User: A tryptophan sits on a helix of FabZ, the bacterial 3-hydroxyacyl-[acyl-carrier-protein] dehydratase. What does the surface around it want from a 67-residue minibinder?

Target: MHVLEKNDHVEKENHSSVESAEVLETEDLFRLLPHRAPFLMVDRLTDIHLGESVVGIKNVTFNEWFFVGHFPKKPVMPGVLIVEALAQTAGALVMYTLEKAGKNIDNSLVYFMSIEKVRFRRQVLPGDCLHLHARKVHQRNQTWRFEGEARVNGVPVTQATYTAMIQP

Starting binder: DALLAYFVALMEFQKFIDETREKAGSDDPDDEGNIRFRPDGTAIFEAFKLNGKYYRTKVDYLAIANQ

Predicted structure:
Amino acid sequence: MHVLEKNDHVEKENHSSVESAEVLETEDLFRLLPHRAPFLMVDRLTDIHLGESVVGIKNVTFNEWFFVGHFPKKPVMPGVLIVEALAQTAGALVMYTLEKAGKNIDNSLVYFMSIEKVRFRRQVLPGDCLHLHARKVHQRNQTWRFEGEARVNGVPVTQATYTAMIQP
Amino acid sequence: DALLAYFVALMEFQKFIDETREKAGSDDPDDEGNIRFRPDGTAIFEAFKLNGKYYRTKVDYLAIANQ
């Protein structure tokens, strides 16, 4: 009986065997996300596992626009912008997954419906490098749910759970 | 445009969090919150936790913070 060839829809095709060596540079993100400076918060994508997980990289530097007011005597990256960077990382994974599956993504849109369980565990300062971990925990139809965790030197600094809808 | 409005809403939420922590004296790293989005991209702050209390909306919190 050829029953579980369905799990083979997942088809461990090449996707599962190739991902971790690939790095997407900033210009690669231009086709995946509509954001541009200063709102594109992610520098690179690494550790790419299509349809499953990714790590975004963001270097935090003192000359960023949000340090002007946050705070004059102690620059601290606003936690909500870390949450946004995690969301962009997740969205880029979605778009890259669709592109690699042969979908035309030029008019696709990612809508975030909610961000839940947002936790700000540690301050992020100029000179920190954020590793933005995004992992899909559920997908049904055009709805994707992600768990996100930002880390600095391996230490969790911000966590959130995302629900996004993809409209081709 | 909708992208700018979204970032403004995020920064307003950050200001709300900062003021809340300052007034409550909280520096608890496990404080948490929820954000929901309207179809036009604006944010609704559904709930967040500070000092062991849950605030379900921005309106609810503003009422408490003004006490």
């Amino acid at each position: 009986m050829h029953v579980l060839e369905k799990n083979d829809h997942v088809e461990k095709e090449n996707h599962s065997s190739v991902e971790s060596a690939e790095v997407l540079e900033t210009e690669d993100l231009f086709r995946l996300l509509p954001h541009r400076a200063p709102f594109l918060m992610v520098d690179r994508l690494t550790d790419i596992h299509l349809g499953e997980s990714v790590v975004g990289i963001k270097n935090v530097t003192f000359n960023e626009w949000f340090f002007v007011g946050h705070f004059p005597k102690k620059p601290v990256m606003p936690g909500v912008l870390i949450v946004e960077a995690l969301a962009q990382t997740a969205g880029a994974l979605v778009m890259y997954t669709l592109e690699k599956a042969g979908k035309n993504i030029d008019n696709s849109l990612v809508y975030f419906m909610s961000i839940e369980k947002v936790r700000f565990r540690r301050q992020v300062l100029p000179g920190d490098c954020l590793h933005l971990h995004a992992r899909k925990v559920h997908q049904r139809n055009q709805t994707w749910r992600f768990e996100g965790e930002a880390r600095v030197n391996g230490v969790p600094v911000t966590q959130a759970t995302y629900t996004a809808m993809i409209q081709p | 445009d909708a992208l700018l409005a979204y970032f403004v809403a995020l920064m307003e939420f950050q200001k709300f969090i900062d003021e809340t922590r300052e007034k409550a004296g909280s520096d608890d790293p496990d404080d948490e919150g929820n954000i929901r989005f309207r179809p036009d991209g604006t944010a609704i702050f559904e709930a967040f936790k500070l000092n062991g209390k849950y605030y379900r909306t921005k309106v609810d919190y503003l009422a408490i913070a003004n006490q």

Expert: All structures and binding effects here are predicted, not measured. Each design changes the best binder so far, called the parent sequence, and is compared with it. The starting binder cannot be placed reliably on the target, so its contacts are unknown.

User: What do Phe7Asp, in the binder's first helix, and Phe37Tyr, in its first strand, do to target engagement?

Expert: Predicted engagement is weaker. Both add polarity, but the placement stays uncertain, so contacts offer no explanation.

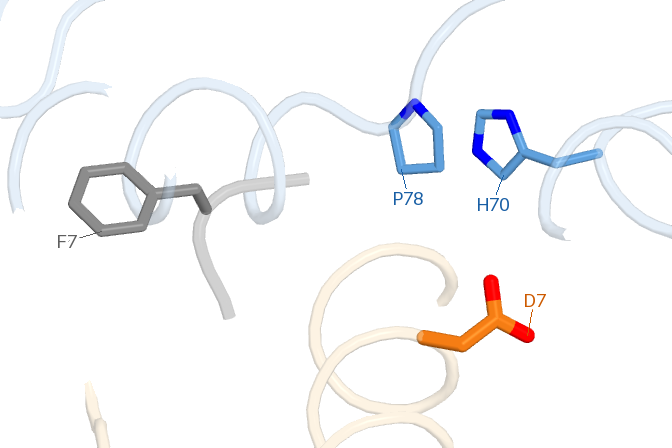
Phe7Asp near target His70 and Pro78, with the old binder laid onto the new pose (old side chain gray, new orange, target residues blue). Only one of the repeated predictions is pictured each time, with dashes for its possible hydrogen bonds; a bond that most other predictions lack is treated as absent in the text.

User: How does Leu10His, in the same helix, affect affinity?

Expert: It probably lowers it. The binder still has no dependable position from which to read a cause.

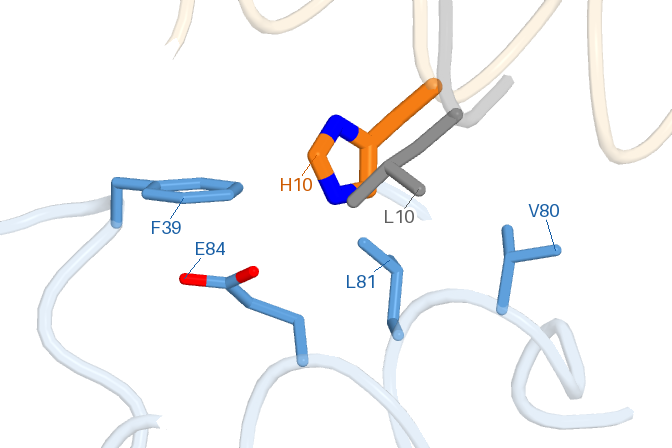
Leu10His with target Phe39, Val80, Leu81 and Glu84.

User: Are Gln14Met and Ile17Val, further along that helix, beneficial, detrimental or neutral?

Expert: Detrimental, as predicted. One removes an amide and the other shortens a hydrophobic side chain, but with the docking unresolved, neither can be singled out.

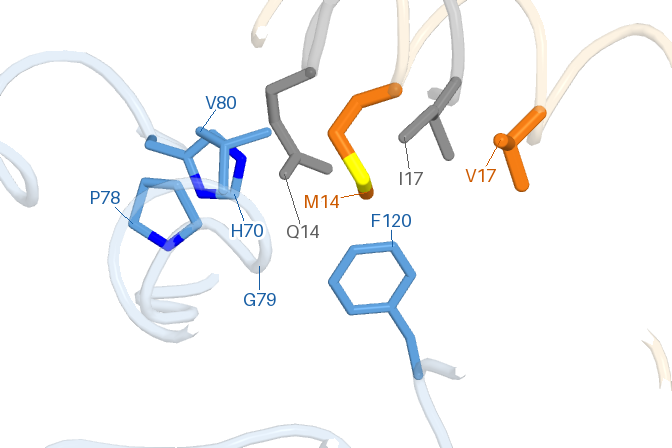
Gln14Met and Ile17Val with target His70, Pro78, Gly79, Val80 and Phe120.

User: What comes of Asp30Glu, in a loop, with Phe37Val?

Expert: Little: predicted binding is about the same. As neither design docks convincingly, this says little about what these positions tolerate. The start remains the parent sequence.

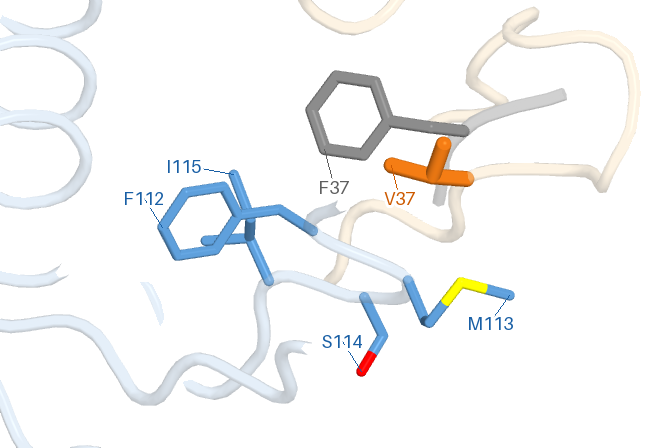
Phe37Val with target Phe112, Met113, Ser114 and Ile115.

User: What is expected of Ser26Thr, in the loop, with Arg36Phe, in the first strand?

Expert: Likely a large improvement, and this becomes the parent sequence. The binder now settles into a defined position, with its first strand paired to the target strand around Ile115. Phe36 lies against target Ser114 and Glu116, while Thr26 makes no lasting contact. The ring may help by covering that strand, though the changes arrive together.

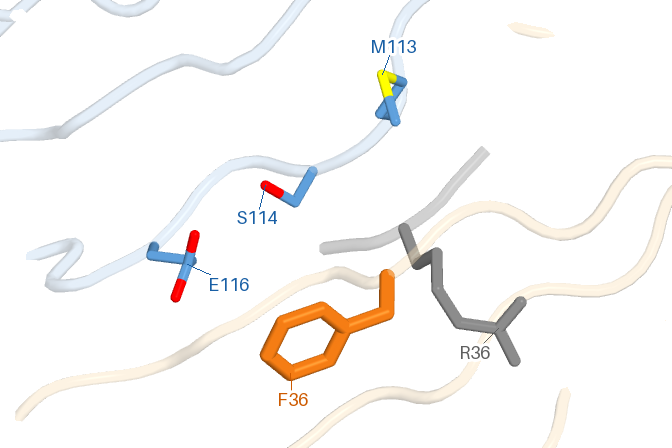
Arg36Phe with target Met113, Ser114 and Glu116.

User: Does Phe36Lys, replacing that ring over target Ser114 and Glu116, make a weaker binder?

Expert: Yes, a far weaker one in the prediction. The defined placement disappears even with Thr26 present. Lysine and arginine both fare poorly here despite the nearby glutamate, suggesting that a flat, nonpolar surface matters more than opposite charge.

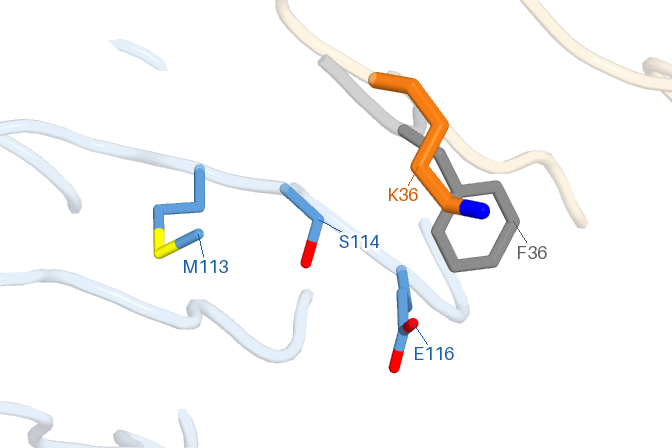
Phe36Lys with target Met113, Ser114 and Glu116.

User: Binder Asn34, in the same strand, touches target Glu116 and hydrogen-bonds to the Lys117 backbone. What does Asn34Ser do to engagement?

Expert: Probably much weaker engagement. Serine still meets Glu116 but loses the hydrogen bond, and the first helix's contacts rearrange. It is presumably too short to reach the backbone as the amide does.

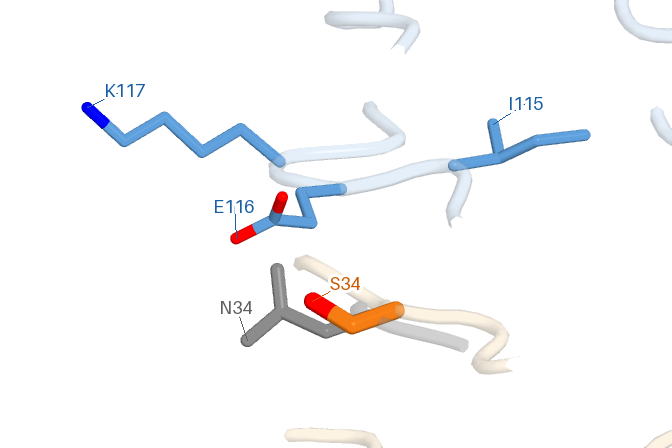
Asn34Ser with target Ile115, Glu116 and Lys117.

User: Binder Arg38, also in that strand, only grazes target Tyr111. How does Arg38Asn affect affinity?

Expert: It probably raises it, giving a new parent sequence. Asn38 has no persistent target contact, binder Leu3 leaves target Pro34, and binder Lys49 comes near the like-charged target Arg119. These contacts do not explain the gain.

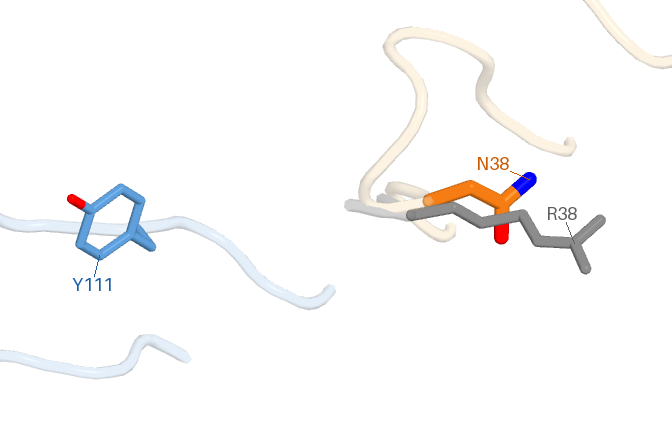
Arg38Asn with target Tyr111.

User: The binder's loop residue Pro29 rests on target Arg121, and its strand residue Gly33 pairs with the backbone of target Lys117 and Val118. Which label suits Pro29Ala with Gly33Asn?

Expert: Detrimental, by prediction. Asn33 keeps the pairing and adds a hydrogen bond to the Val118 backbone, but Ala29 lets go of Arg121, and binder Asp30 loses its salt bridge there. Removing proline may loosen the loop, although either change could be responsible.

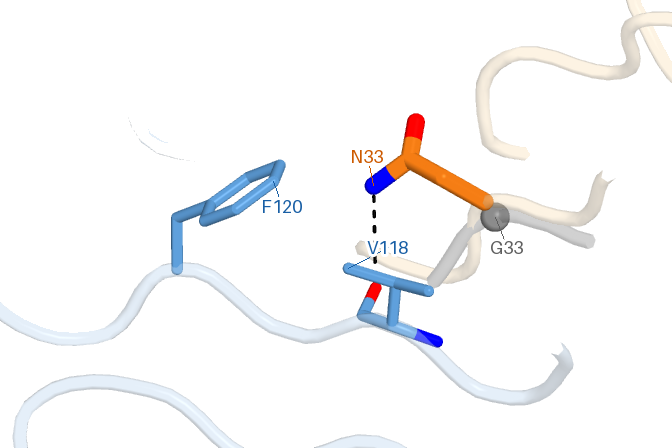
Gly33Asn with target Val118 and Phe120.

User: Binder Asp30 and Glu32 form salt bridges with target Arg121 and Arg119, respectively. Briefly, what follows from Asp30Tyr with Glu32Asn?

Expert: A steep predicted decline. Tyr30 holds no contact, and Asn32 only brushes target Val118 and Arg119. Both salt bridges go, so the likely cost is the lost negative charge facing these arginines.

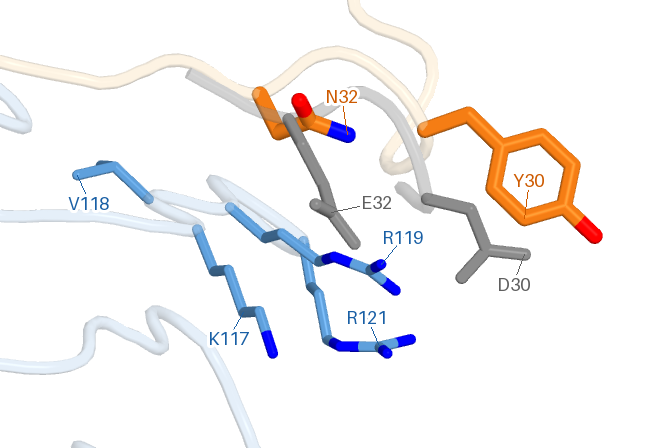
Asp30Tyr and Glu32Asn with target Lys117, Val118, Arg119 and Arg121.

User: What is expected of Gly33Asp alone, where the binder pairs with the backbone of target Lys117 and Val118?

Expert: Binding is likely far worse than for the parent sequence, and the binder no longer docks reliably. A carboxylate beside the hydrophobic Val118 may shed water without finding a partner, even with basic residues nearby.

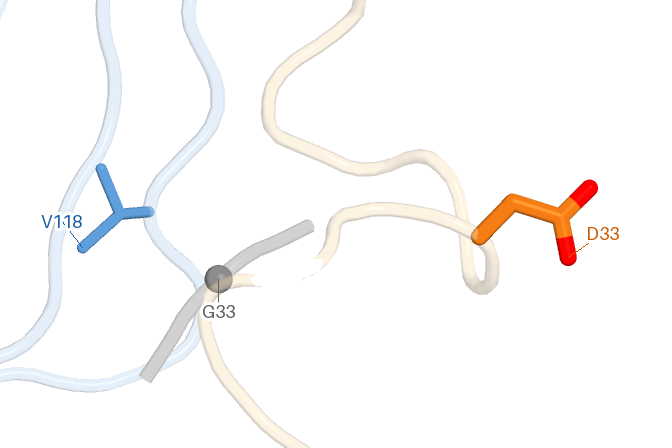
Gly33Asp by target Val118, with the variant laid onto the earlier design's pose.

User: In the helix, binder Phe7 sits against target Phe39 and Trp65, and Leu10 against target Val80 and Glu84. Do Phe7Asn and Leu10Arg weaken binding?

Expert: Yes, greatly, according to the prediction, and the placement becomes uncertain. Polar side chains probably cover this largely hydrophobic patch poorly. That fits the earlier Asp7 and His10 designs, though the two changes here cannot be separated.

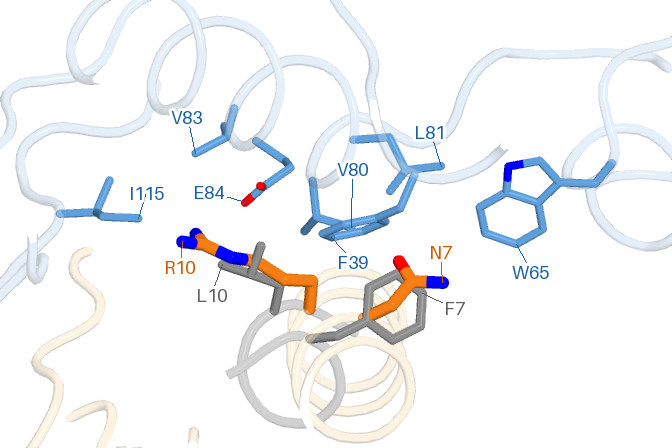
Phe7Asn and Leu10Arg with target Phe39, Trp65, Val80, Leu81 and Glu84.

User: Binder Pro29 leans on target Arg121. What does Pro29Glu do to engagement?

Expert: Probably much weaker engagement. Glu29 makes a backbone hydrogen bond with Arg121 but no salt bridge. Binder Phe13 and Phe37 lose target Val118 and Phe112, respectively, while binder Asp18 reaches target His70 and Phe71. As with alanine, the loop may miss proline's rigidity, letting the binder shift.

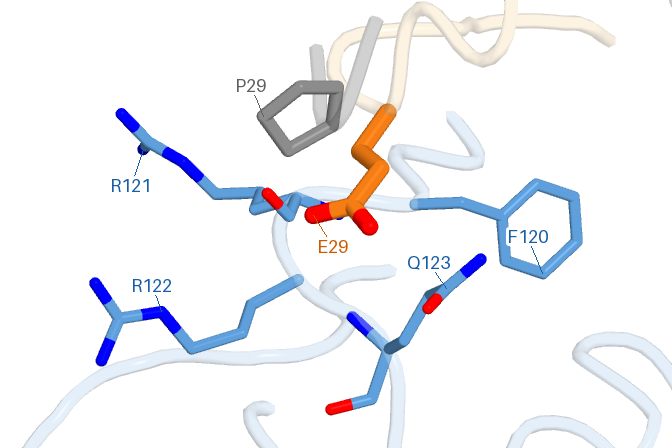
Pro29Glu with target Phe120, Arg121, Arg122 and Gln123, the old binder laid onto the new pose.

User: Binder Tyr6 hydrogen-bonds to target Glu84 and touches Phe112, while Leu10 meets target Val80 and Glu84. How do Tyr6Arg and Leu10Tyr affect affinity?

Expert: They probably lower it sharply. Arg6 forms a salt bridge with Glu84, and Tyr10 hydrogen-bonds to it while still touching Val80. Yet position 6 gives up Phe112, and binder Phe13 and Phe37 lose hydrophobic contacts. The new polar bonds apparently cannot make up for poorer packing.

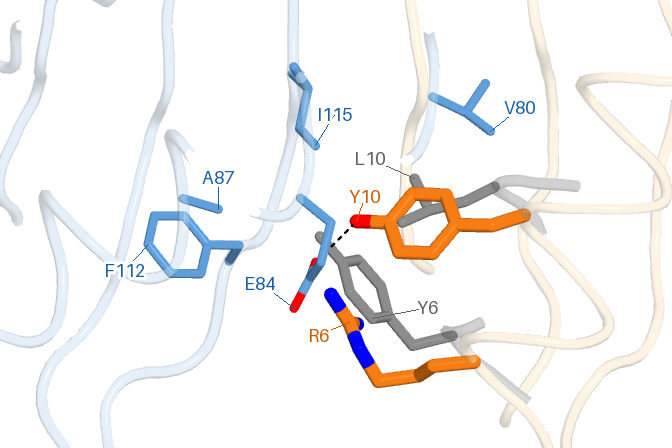
Tyr6Arg and Leu10Tyr with target Val80, Glu84, Ala87, Phe112 and Ile115.

User: Binder Glu32 has its salt bridge to target Arg119, and Ile35 pairs with the backbone of target Ile115. How would you label Glu32Ser with Ile35Phe?

Expert: Strongly detrimental, as modelled. Phe35 keeps the pairing and leans on Ile115, and Ser32 bonds to the target's Val118 backbone, but the salt bridges to both Arg119 and Arg121 vanish. Lost charge could explain this, as could a bulky ring displacing the helix, whose contacts shift.

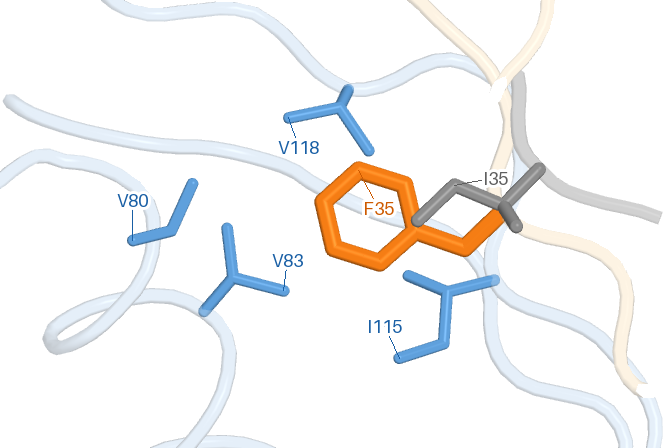
Ile35Phe with target Val80, Val83, Ile115 and Val118.

User: Binder Phe37 covers the target strand from Phe112 to Ile115 and pairs with the Met113 backbone. What comes of Phe37Asn?

Expert: Decline, predicted to be large. No reliable placement remains. A small amide probably cannot replace the ring's hydrophobic cover, and valine may have seemed harmless earlier only because that parent sequence had no settled interface to lose.

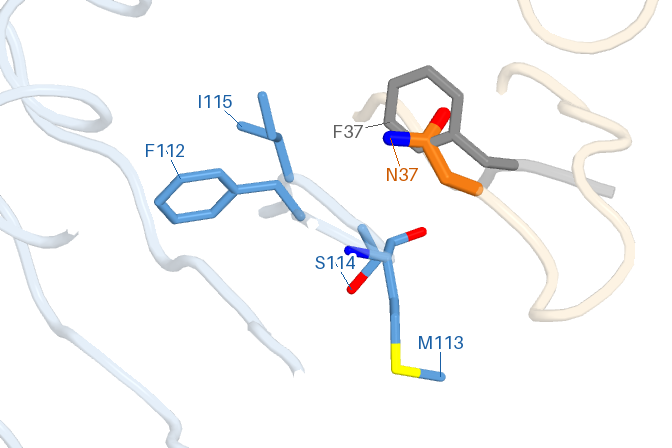
Phe37Asn with target Phe112, Met113, Ser114 and Ile115.

User: Binder Gln14 touches target Val80 and hydrogen-bonds to the backbone of Gly79 and Val80. What is expected of Gln14Leu?

Expert: Binding is likely much impaired. Leucine still touches Val80 but cannot make those bonds, and binder Ile17 loses target Phe120. The amide seems to anchor the helix, a job the earlier methionine could not do either.

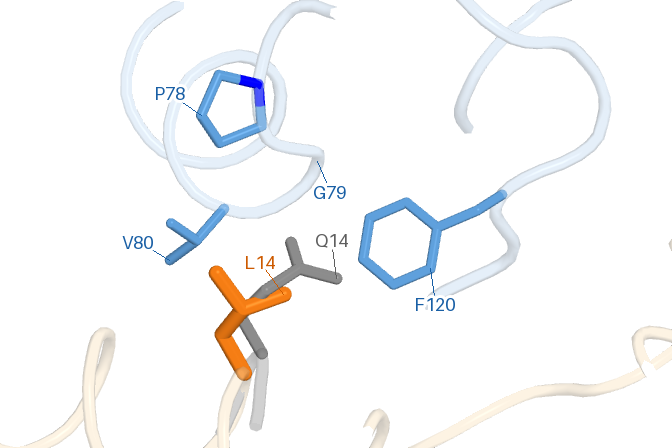
Gln14Leu with target Pro78, Gly79, Val80 and Phe120.

User: Binder Gly33 makes only its backbone bonds to target Lys117 and Val118, and Tyr54, in the third strand, has no regular target contact. Do Gly33Phe and Tyr54Phe make a weaker binder?

Expert: Not weaker; it is predicted to be stronger and becomes the parent sequence. Phe33 keeps the pairing and reaches target Phe120, while Phe54 stays off the target. Binder Pro29 gains a backbone bond to target Arg121, though Tyr6 and Phe13 lose some packing. A hydrophobic spot would explain why phenylalanine fares better at 33 than asparagine or aspartate, but Tyr54Phe may also contribute.

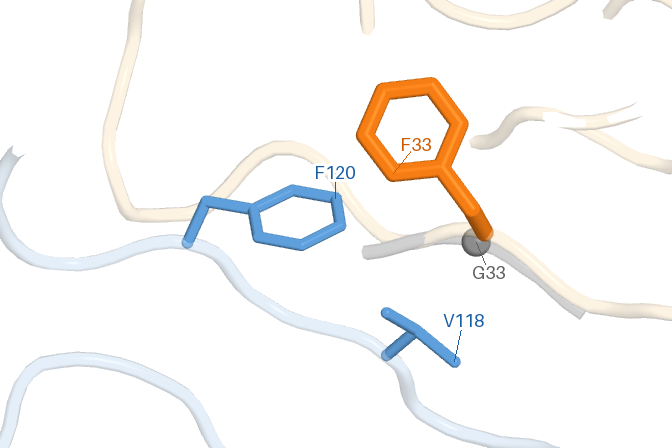
Gly33Phe with target Val118 and Phe120.

User: Binder Phe48 and Leu50, in the second strand, have no lasting target contacts. What do Phe48His and Leu50Ile do to engagement?

Expert: Probably little or nothing. Neither new side chain engages the target, which plausibly explains the tie, and the parent sequence stays.

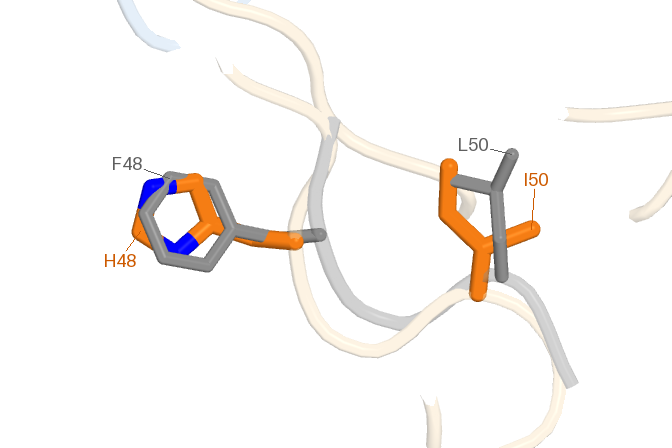
Phe48His and Leu50Ile, with no target residue close enough to draw.

User: Which design is best overall?

Expert: The one carrying Ser26Thr, Gly33Phe, Arg36Phe, Arg38Asn and Tyr54Phe. It is predicted to bind far better than the start, with a confidently modelled interface.

Final binder: DALLAYFVALMEFQKFIDETREKAGTDDPDDEFNIFFNPDGTAIFEAFKLNGKFYRTKVDYLAIANQ

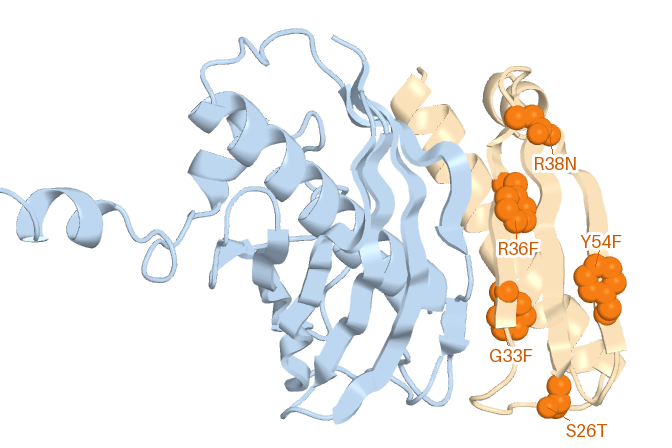
The whole final complex, with the target pale blue, the binder pale orange and side chains that differ from the start as orange spheres.

User: So what does this target want?

Expert: The predictions favor a binder strand that pairs with the target backbone from Met113 to Val118, through binder positions 33, 35 and 37. They favor aromatic rings at 36, over target Ser114 and Glu116, at 37, over target Phe112 and Ile115, and probably at 33, against target Phe120. Asn34 supplies an amide that reaches the target's Lys117 backbone. Just before the strand, a rigid Pro29 and acidic residues at 30 and 32 appear to suit target Arg121 and Arg119.

On the binder's helix, they favor Gln14 for bonding to the backbone of target Gly79 and Val80. Less certainly, since these changes come mostly in pairs, they favor Phe7 against target Phe39 and Trp65, with Tyr6 and Leu10 beside target Glu84.

They disfavor charged or small polar side chains in place of the interface rings, losing the amides at 14 and 34, and neutralizing the acids. A nearby opposite charge is not reason enough to give up a side chain that packs well.